# Designing a minibinder for a bacterial PIN domain-containing protein

Target sequence: MFFSAASLWEISIKAARHPDTFKVDPRRMRRNLLNNGWLELPVTSEHGVATFDLPQIHKDPFDRILVAQAMVEGFALLTADAVLATYGSPVVEV

Starting binder: QFAILFPKKSKSSDVEFIFARALVLVITNGIEGDEEEIIKRLRKKAKGFSEELIKEAEEFIKEGIKILKGDDDDINEILKLFREYIERLQQ

Modelled complex:
Amino acid sequence: MFFSAASLWEISIKAARHPDTFKVDPRRMRRNLLNNGWLELPVTSEHGVATFDLPQIHKDPFDRILVAQAMVEGFALLTADAVLATYGSPVVEV
Amino acid sequence: QFAILFPKKSKSSDVEFIFARALVLVITNGIEGDEEEIIKRLRKKAKGFSEELIKEAEEFIKEGIKILKGDDDDINEILKLFREYIERLQQ
Repeated sequence: MFFSAASLWEISIKAARHPDTFKVDPRRMRRNLLNNGWLELPVTSEHGVATFDLPQIHKDPFDRILVAQAMVEGFALLTADAVLATYGSPVVEV
Repeated sequence: QFAILFPKKSKSSDVEFIFARALVLVITNGIEGDEEEIIKRLRKKAKGFSEELIKEAEEFIKEGIKILKGDDDDINEILKLFREYIERLQQ
């Protein structure tokens, strides 16, 4: 299984903005994912460019880069977000 | 928002797929969501998996929610639990 560098970036932003309510340390999160056999997917310029082709369904740049990464790499993106799932394949609503 | 990137081209086992879905549900909905509703959501999308496997994923959801609502909501403990289930069920 893979986690995106963009997801850790989003976590870093949330932790900085909501230190009292969002107590996730992104450094520890990354180490814990790697120690439990997860693979890191870096964000590349190819992923960035691929966001240009996405429909304007979802405006959050972190969600858009995740969809673009899934399309470029041939991965399924599993999410609980019903709005994000309206992109269709490769997004899979859980 | 938590999301998992899952390779379509590799033959992932039924174990990996159902537990990846369960993990997303626990992390996204486990603190504020209703446990019974989360389990219903898992079952709704689990048609085609064995009942034994679905029940294992339900137990993982229950245990994961307990961890999130416990003394320290430590995602690391949920990731460790996830790995332990996957390793045991793929023997």

All structures and binding effects here are computed, and none has been tested experimentally.

## I to M at position 4, V to S at position 24, F to N at position 82

Binder strand residue I4 touches target M1 and W38, while helical V24 meets target T79 and V94, and F82 meets target M1. With only these replacements, would binding match the baseline (the best design so far)?

Prediction: No, it would decrease. Binder M4 loses target M1, and S24 and N82 only graze the target. Smaller, polar side chains probably cover these greasy patches poorly.

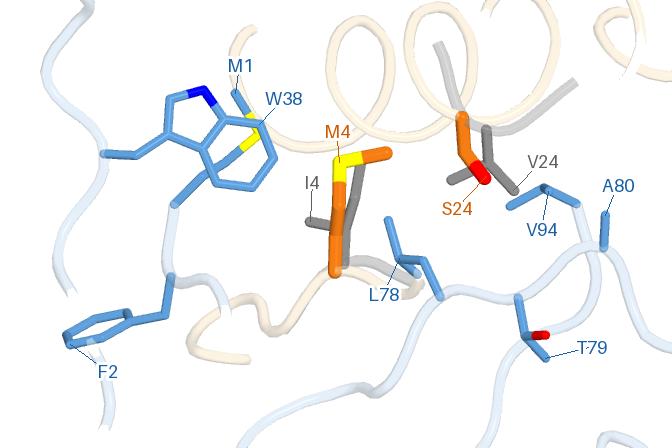
Replacements at positions 4 and 24 near target W38, T79 and V94, with old side chains gray, new ones orange and the target blue. Here and below, any dashes link polar atoms that lie close in one sampled model; the discussion ignores those that don't recur across predictions.

## K to Q at position 8, K to L at position 45, L to Q at position 79

Binder loop residue K8 touches target F75. In the helices, K45 hydrogen-bonds to target E93's backbone and L79 contacts target N32, L33, N36 and W38. Where does this mutant stand?

Prediction: Behind the baseline. Binder Q8 gains a backbone bond to target G74, but L45 trades its bond for contact with target V94, and Q79 retains only target L33. Lost hydrophobic coverage may contribute.

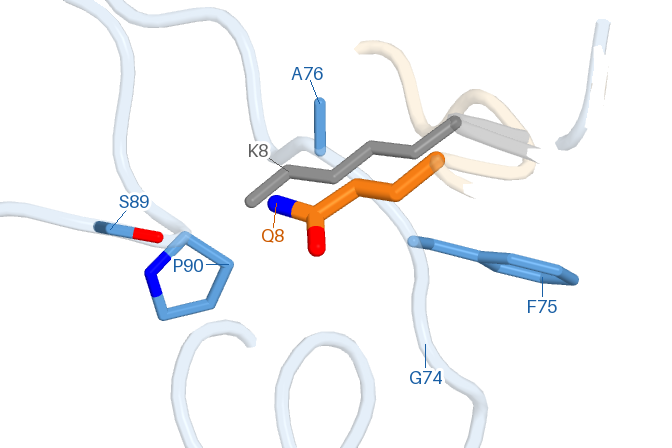
K to Q at position 8, beside target G74, F75 and A76.

## R to N at position 41, K to R at position 45, L to I at position 79

Binder R41 and K45, on the second helix, bond to the backbones of target A80 and E93, respectively; L79 lies against target N32, L33, N36 and W38. Should these replacements be avoided?

Prediction: Not necessarily; they are about neutral, though not adopted. Binder N41 and R45 lose those bonds, which seem dispensable here. I79 keeps target L33 and N36, and binder F82 picks up target W38, perhaps compensating.

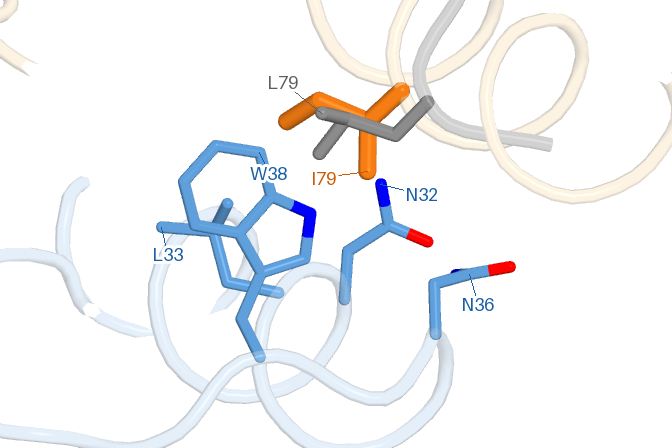
L to I at position 79, with target N32, L33, N36 and W38.

## Q to K at position 1, I to R at position 4, R to Y at position 83

Binder Q1 hydrogen-bonds to target D63, T79 and D81, I4 touches target M1 and W38, and R83, on the fourth helix, bonds to target N35's backbone. Would these replacements leave binding unaffected?

Prediction: No, it would drop sharply. No reliable complex emerges. A charge at the hydrophobic position 4 is one plausible cause.

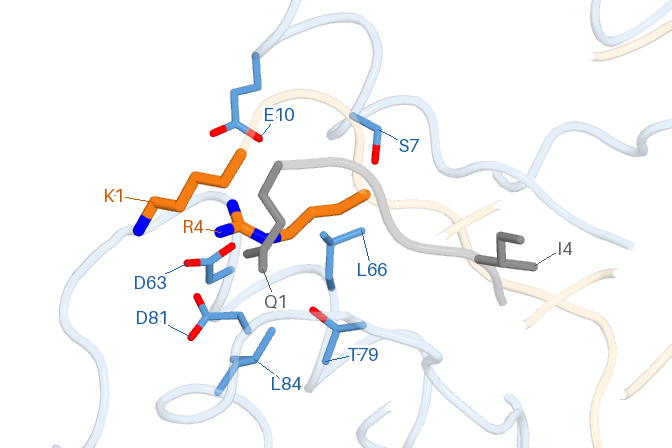
Replacements at positions 1 and 4, overlaid on the baseline's pose near target D63, T79 and D81.

## Q to E at position 1, F to L at position 2

In the binder's opening loop, Q1 bonds to target D63, T79 and D81, while F2 brushes target M29, W38 and L78. If only these changed, would binding stay the same?

Prediction: Yes, roughly, and the baseline stays. Binder E1 loses the bonds, while L2 reaches target L33 and A3 meets target L66. The polar contacts may matter little, or the new packing offsets them.

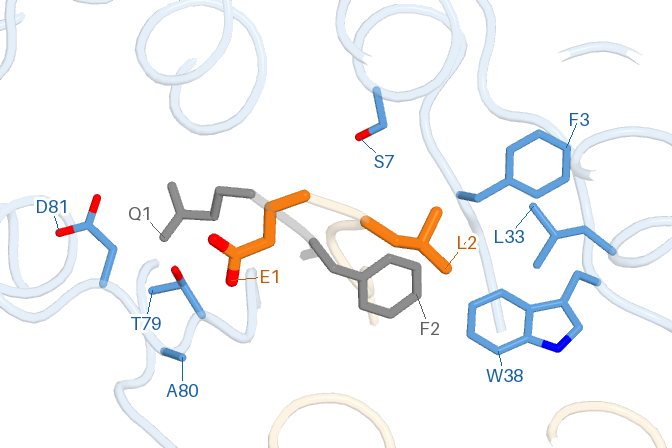
Replacements at positions 1 and 2, near target L33, W38 and D81.

## P to L at position 7, R to E at position 21, R to Y at position 83

Binder loop residue P7 rests on target F2 and F75. Helical R21 and R83 bond to the backbones of target E93 and N35, respectively. How does this mutant compare with the baseline?

Prediction: Far behind, with no trustworthy binding arrangement. Binder E21 might repel target E93, though Y83 has now appeared in both mutants that defy placement.

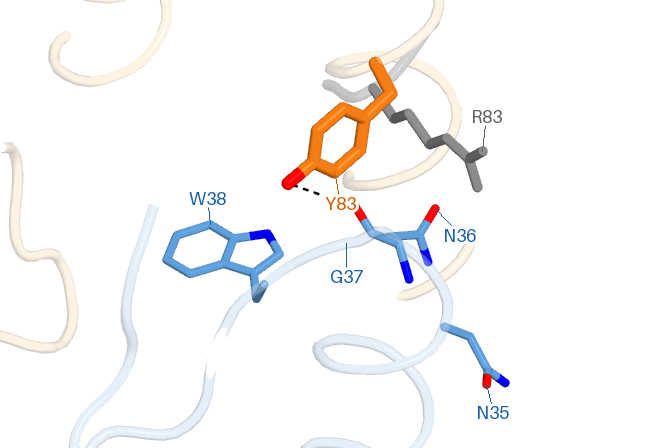
R to Y at position 83, beside target N35, N36 and W38.

## L to K at position 5, F to Y at position 6, R to E at position 21

On the binder's strand, L5 nestles among target F2, L41, A70, F75 and L77, and F6 touches target M1. Binder R21 contacts target E93 and V94. Should this combination be avoided?

Prediction: Yes, binding drops steeply, and the binder's placement is uncertain. Burying lysine in a hydrophobic pocket is probably costly, but the recurring E21 could also be responsible.

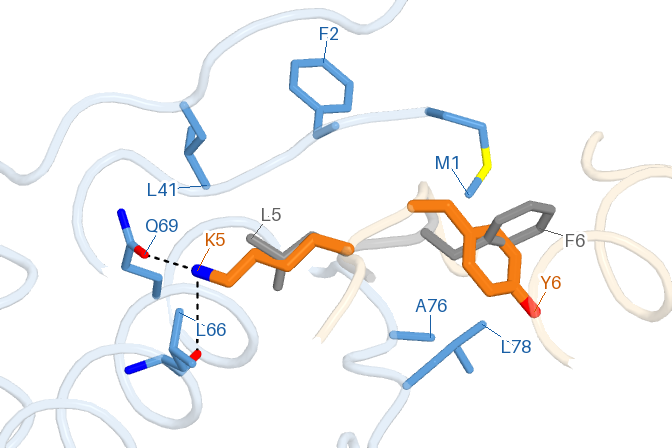
Replacements at positions 5 and 6, near target M1, F2 and L41.

## L to F at position 5, T to N at position 28, I to F at position 75

Binder L5 occupies the pocket by target F2 and L77, while helical T28 and I75 touch target A80 and M29, respectively. Is it true that binding would be unaffected?

Prediction: No, it would rise, making this the baseline. Binder F5 additionally reaches target L66 and Q69, F75 adds target L33, and N28 keeps target A80. The larger rings may fill space better, although no replacement is tested alone.

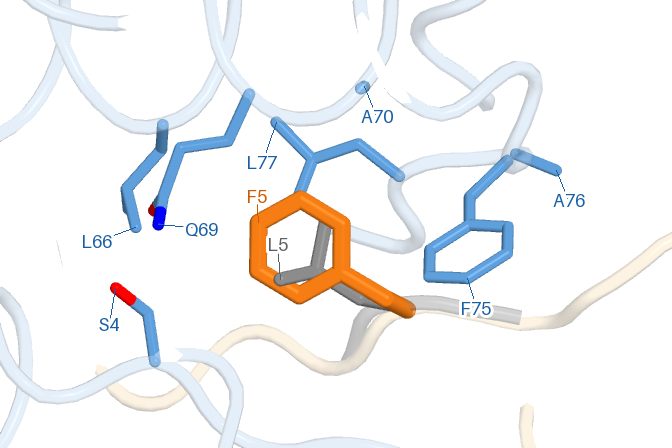
L to F at position 5, among target L66, Q69, A70 and L77.

## A to V at position 3, F to M at position 6

Binder A3, just before the strand, skims target L66, L77 and L78. F6 touches target M1 and pairs backbones with target A76. With just these differences, would binding remain the same?

Prediction: No, it would increase greatly, and both replacements are kept. Binder V3 sits against target L66, L77 and T79, and M6 adds target L78. Valine's extra bulk and methionine's flexibility likely make a closer fit.

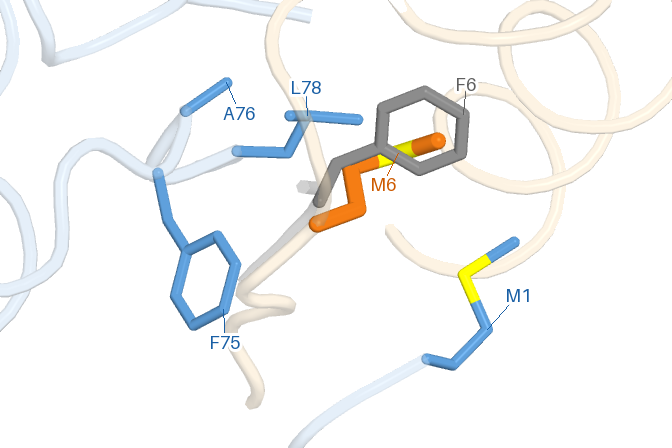
F to M at position 6, with target M1, A76 and L78.

## Q to S at position 1, F to L at position 5, E to P at position 16

Binder Q1 now bonds to target T79, F5 fills its pocket, and E16, on the first helix, grazes target M1. Where does this mutant rank?

Prediction: About level with the baseline, which is retained. Binder S1 makes no lasting contact, P16 still grazes target M1, and L5 loses target L41, L66 and Q69. Leucine appears adequate here, cautioning against crediting F5 alone for the earlier gain.

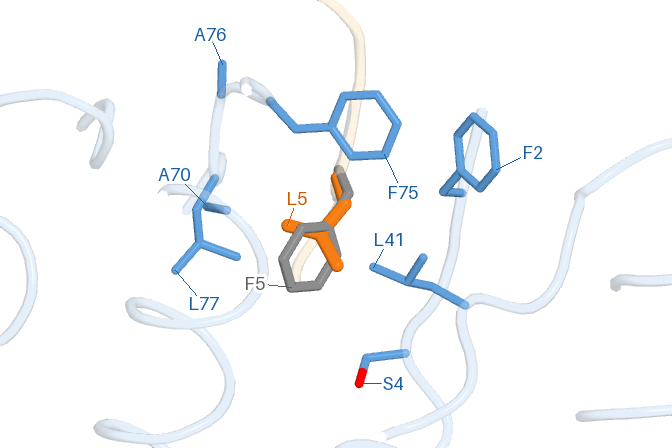
F to L at position 5, among target F2, A70 and L77.

## I to W at position 4, F to L at position 5, K to Y at position 8

Binder I4 and F5 pair backbones with target L78 and F2, respectively, and K8 touches target F75. Should these replacements be avoided?

Prediction: Yes, binding falls heavily. All three new residues make only glancing contact, and both backbone pairings disappear. Since leucine was tolerated before, bulky W4 may be prying the strand away, with Y8 another suspect.

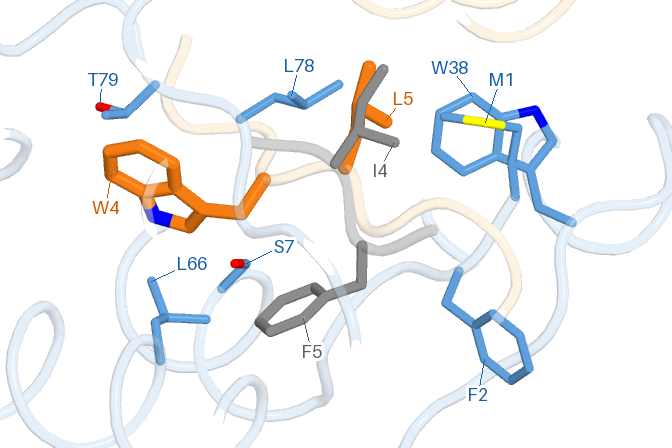
Replacements at positions 4 and 5, near target F2, W38 and L78.

## M to V at position 6, K to N at position 45, K to T at position 80

Binder M6 contacts target M1 and L78, K45 now forms a salt bridge with target E93, and helical K80 brushes target N36. Would binding be unaffected?

Prediction: No, it would drop substantially. Shorter V6 misses target M1, N45 bonds to target V94's backbone instead, and T80 remains peripheral. Binder R41 takes over the salt bridge, so lost reach at position 6 may matter more.

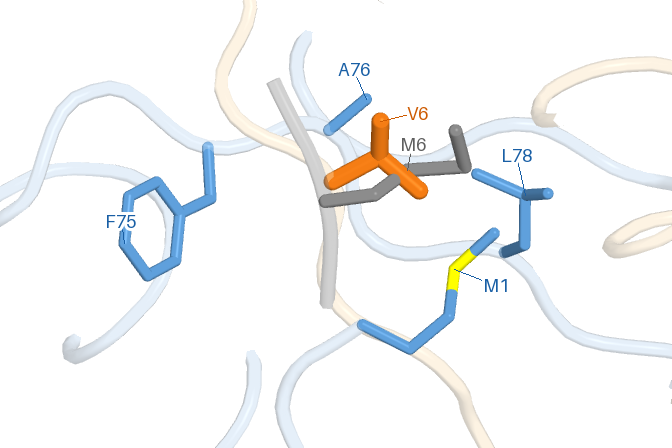
M to V at position 6, with target M1, A76 and L78.

## I to V at position 4, F to L at position 17, V to F at position 24

Binder I4 touches target W38. On the first helix, F17 and V24 both meet target L78, with V24 also covering target T79, A80 and V94. Would binding hold steady with only these changes?

Prediction: No, it would decrease markedly. Binder V4 gains contacts, but L17 loses touch and F24 gives up target L78 and A80. The helix probably sits less snugly.

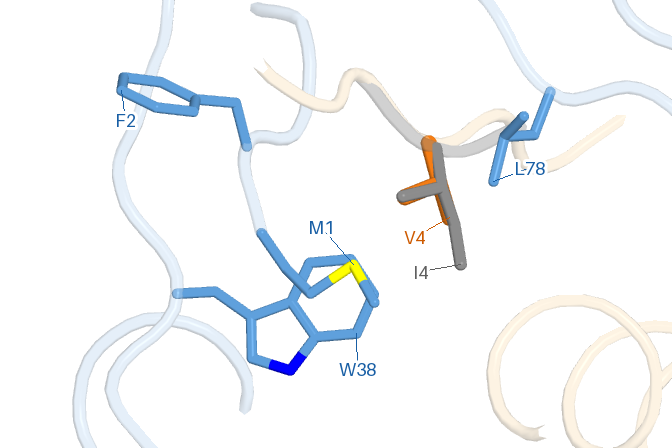
I to V at position 4, near target M1, W38 and L78.

## K to P at position 8, R to M at position 21, K to R at position 45

Binder K8 touches target F75, R21 contacts target E93 and V94, and K45 forms the salt bridge to target E93. Where does this mutant stand?

Prediction: Ahead, so it becomes the baseline. Binder R45 keeps the bridge and adds packing against target E93 and V94, while M21 retains target V94. Better coverage of the target's tail may help, as might loop stiffening by P8, which hardly contacts the target.

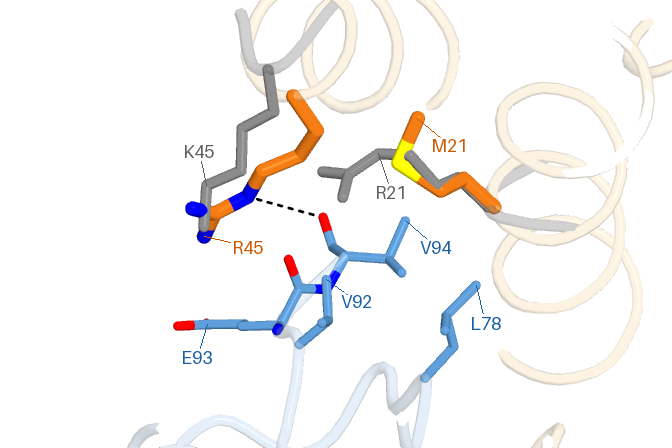
Replacements at positions 21 and 45, beside target E93 and V94.

## F to Y at position 5, E to Y at position 16, F to G at position 17

Binder F5 fills the pocket reaching target L66, while helical E16 and F17 touch target M1 and L78, respectively. Should this set be avoided?

Prediction: Yes, binding drops considerably. Binder Y5 keeps its contacts and adds a bond to target L66's backbone, and Y16 retains target M1. G17 loses target L78 and may loosen the helix, though burying Y5's hydroxyl could also be costly.

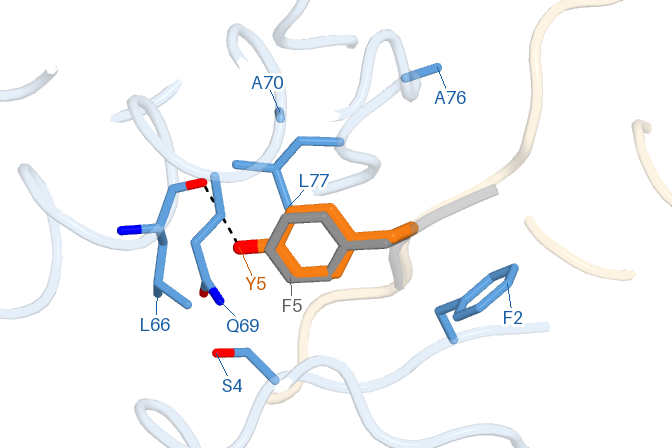
F to Y at position 5, among target L66, Q69 and L77.

## F to W at position 5, P to I at position 7

Binder F5 pairs backbones with target F2, and P7, just past the strand, skims target F75 and A76. Is it true that binding would be unchanged?

Prediction: No, it would plunge. The strand slips: binder W5 pairs with target L78 and I7 with target A76, taking over from positions 4 and 6. Tryptophan may be too large for the pocket.

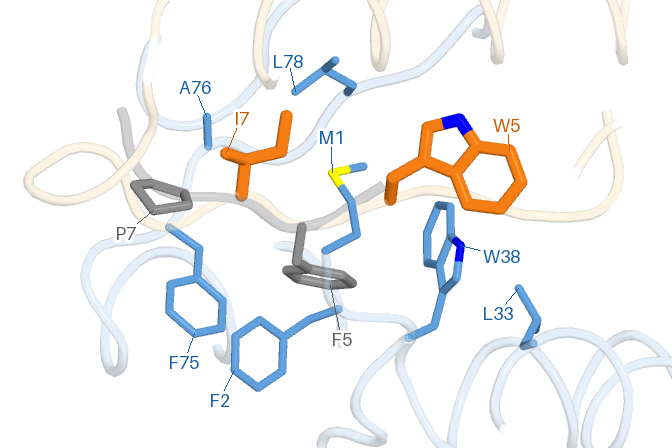
Replacements at positions 5 and 7, near target M1, W38, A76 and L78.

## I to V at position 4, E to D at position 36, Q to L at position 90

Binder I4 touches target W38 and pairs with target L78; helical E36 and Q90 lie off the interface. If only these changed, would binding remain the same?

Prediction: Yes, essentially, so the baseline stands. Binder V4 preserves both interactions, and D36 and L90 stay clear. This suggests the earlier valine mutant suffered at position 17 or 24.

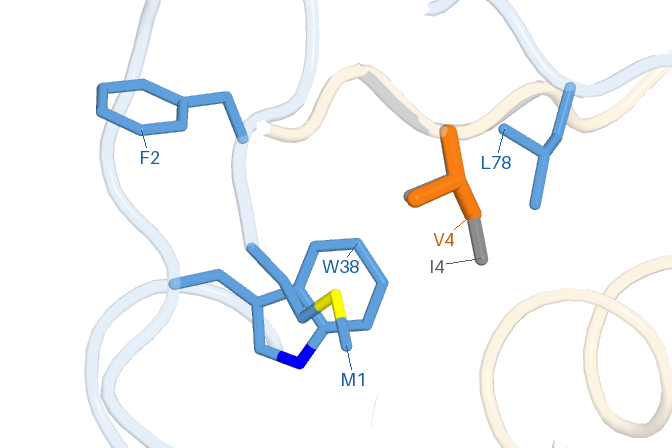
I to V at position 4, beside target W38 and L78.

## L to R at position 23, D to G at position 73, F to M at position 82

Helical binder residues L23 and F82 both touch target W38, F82 also meets target M1, and loop residue D73 brushes target R28 and N32. How does this mutant compare?

Prediction: Far behind the baseline. Binder R23 and M82 keep the same partners and G73 loses touch, which hardly explains so large a fall. A charge beside target W38, or disturbed binder folding, might.

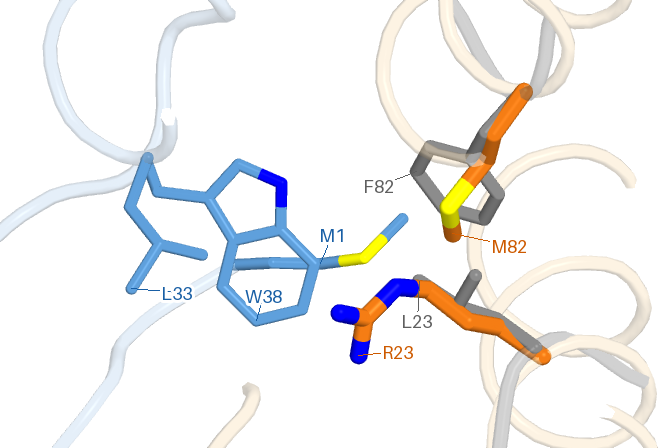
Replacements at positions 23 and 82, near target M1, L33 and W38.

## What the predictions favor

The best design carries V3, F5, M6, P8, M21, N28, R45 and F75, and is predicted to bind far better than the start.

Final binder: QFVIFMPPKSKSSDVEFIFAMALVLVINNGIEGDEEEIIKRLRKRAKGFSEELIKEAEEFIKEGIKILKGDDDDFNEILKLFREYIERLQQ

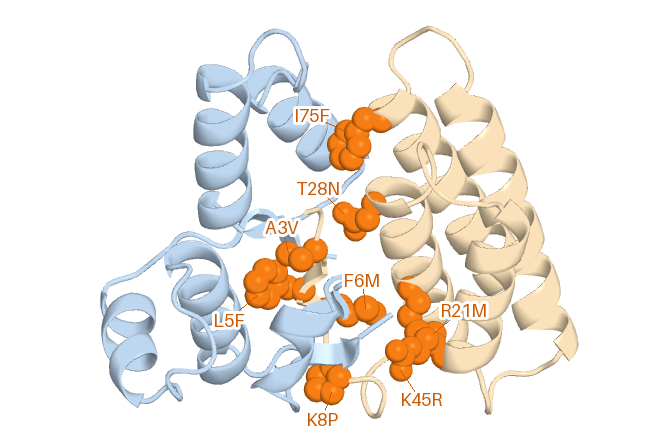
The final complex, with the target pale blue, the binder pale orange and changed side chains as orange spheres.

The predictions favor a hydrophobic strand at binder positions 4 to 6, paired with the backbones of target L78, F2 and A76. Isoleucine or valine suits position 4, phenylalanine or leucine the pocket at 5, and methionine position 6, with valine just ahead at 3.

Around the strand, they favor binder F17 and V24 over target L78, L23 and F82 against target W38, and hydrophobic residues at 75 and 79 by target L33. Binder M21 and R45 suit the tail at target E93 and V94, while position 1's hydrogen bonds seem optional.

Mutants with charge at binder positions 4, 5 or 23, tryptophan in the strand, glutamate at 21, tyrosine at 83 or smaller residues at 17 all have much weaker predicted binding. Because replacements come in groups, these are cautions rather than individual verdicts.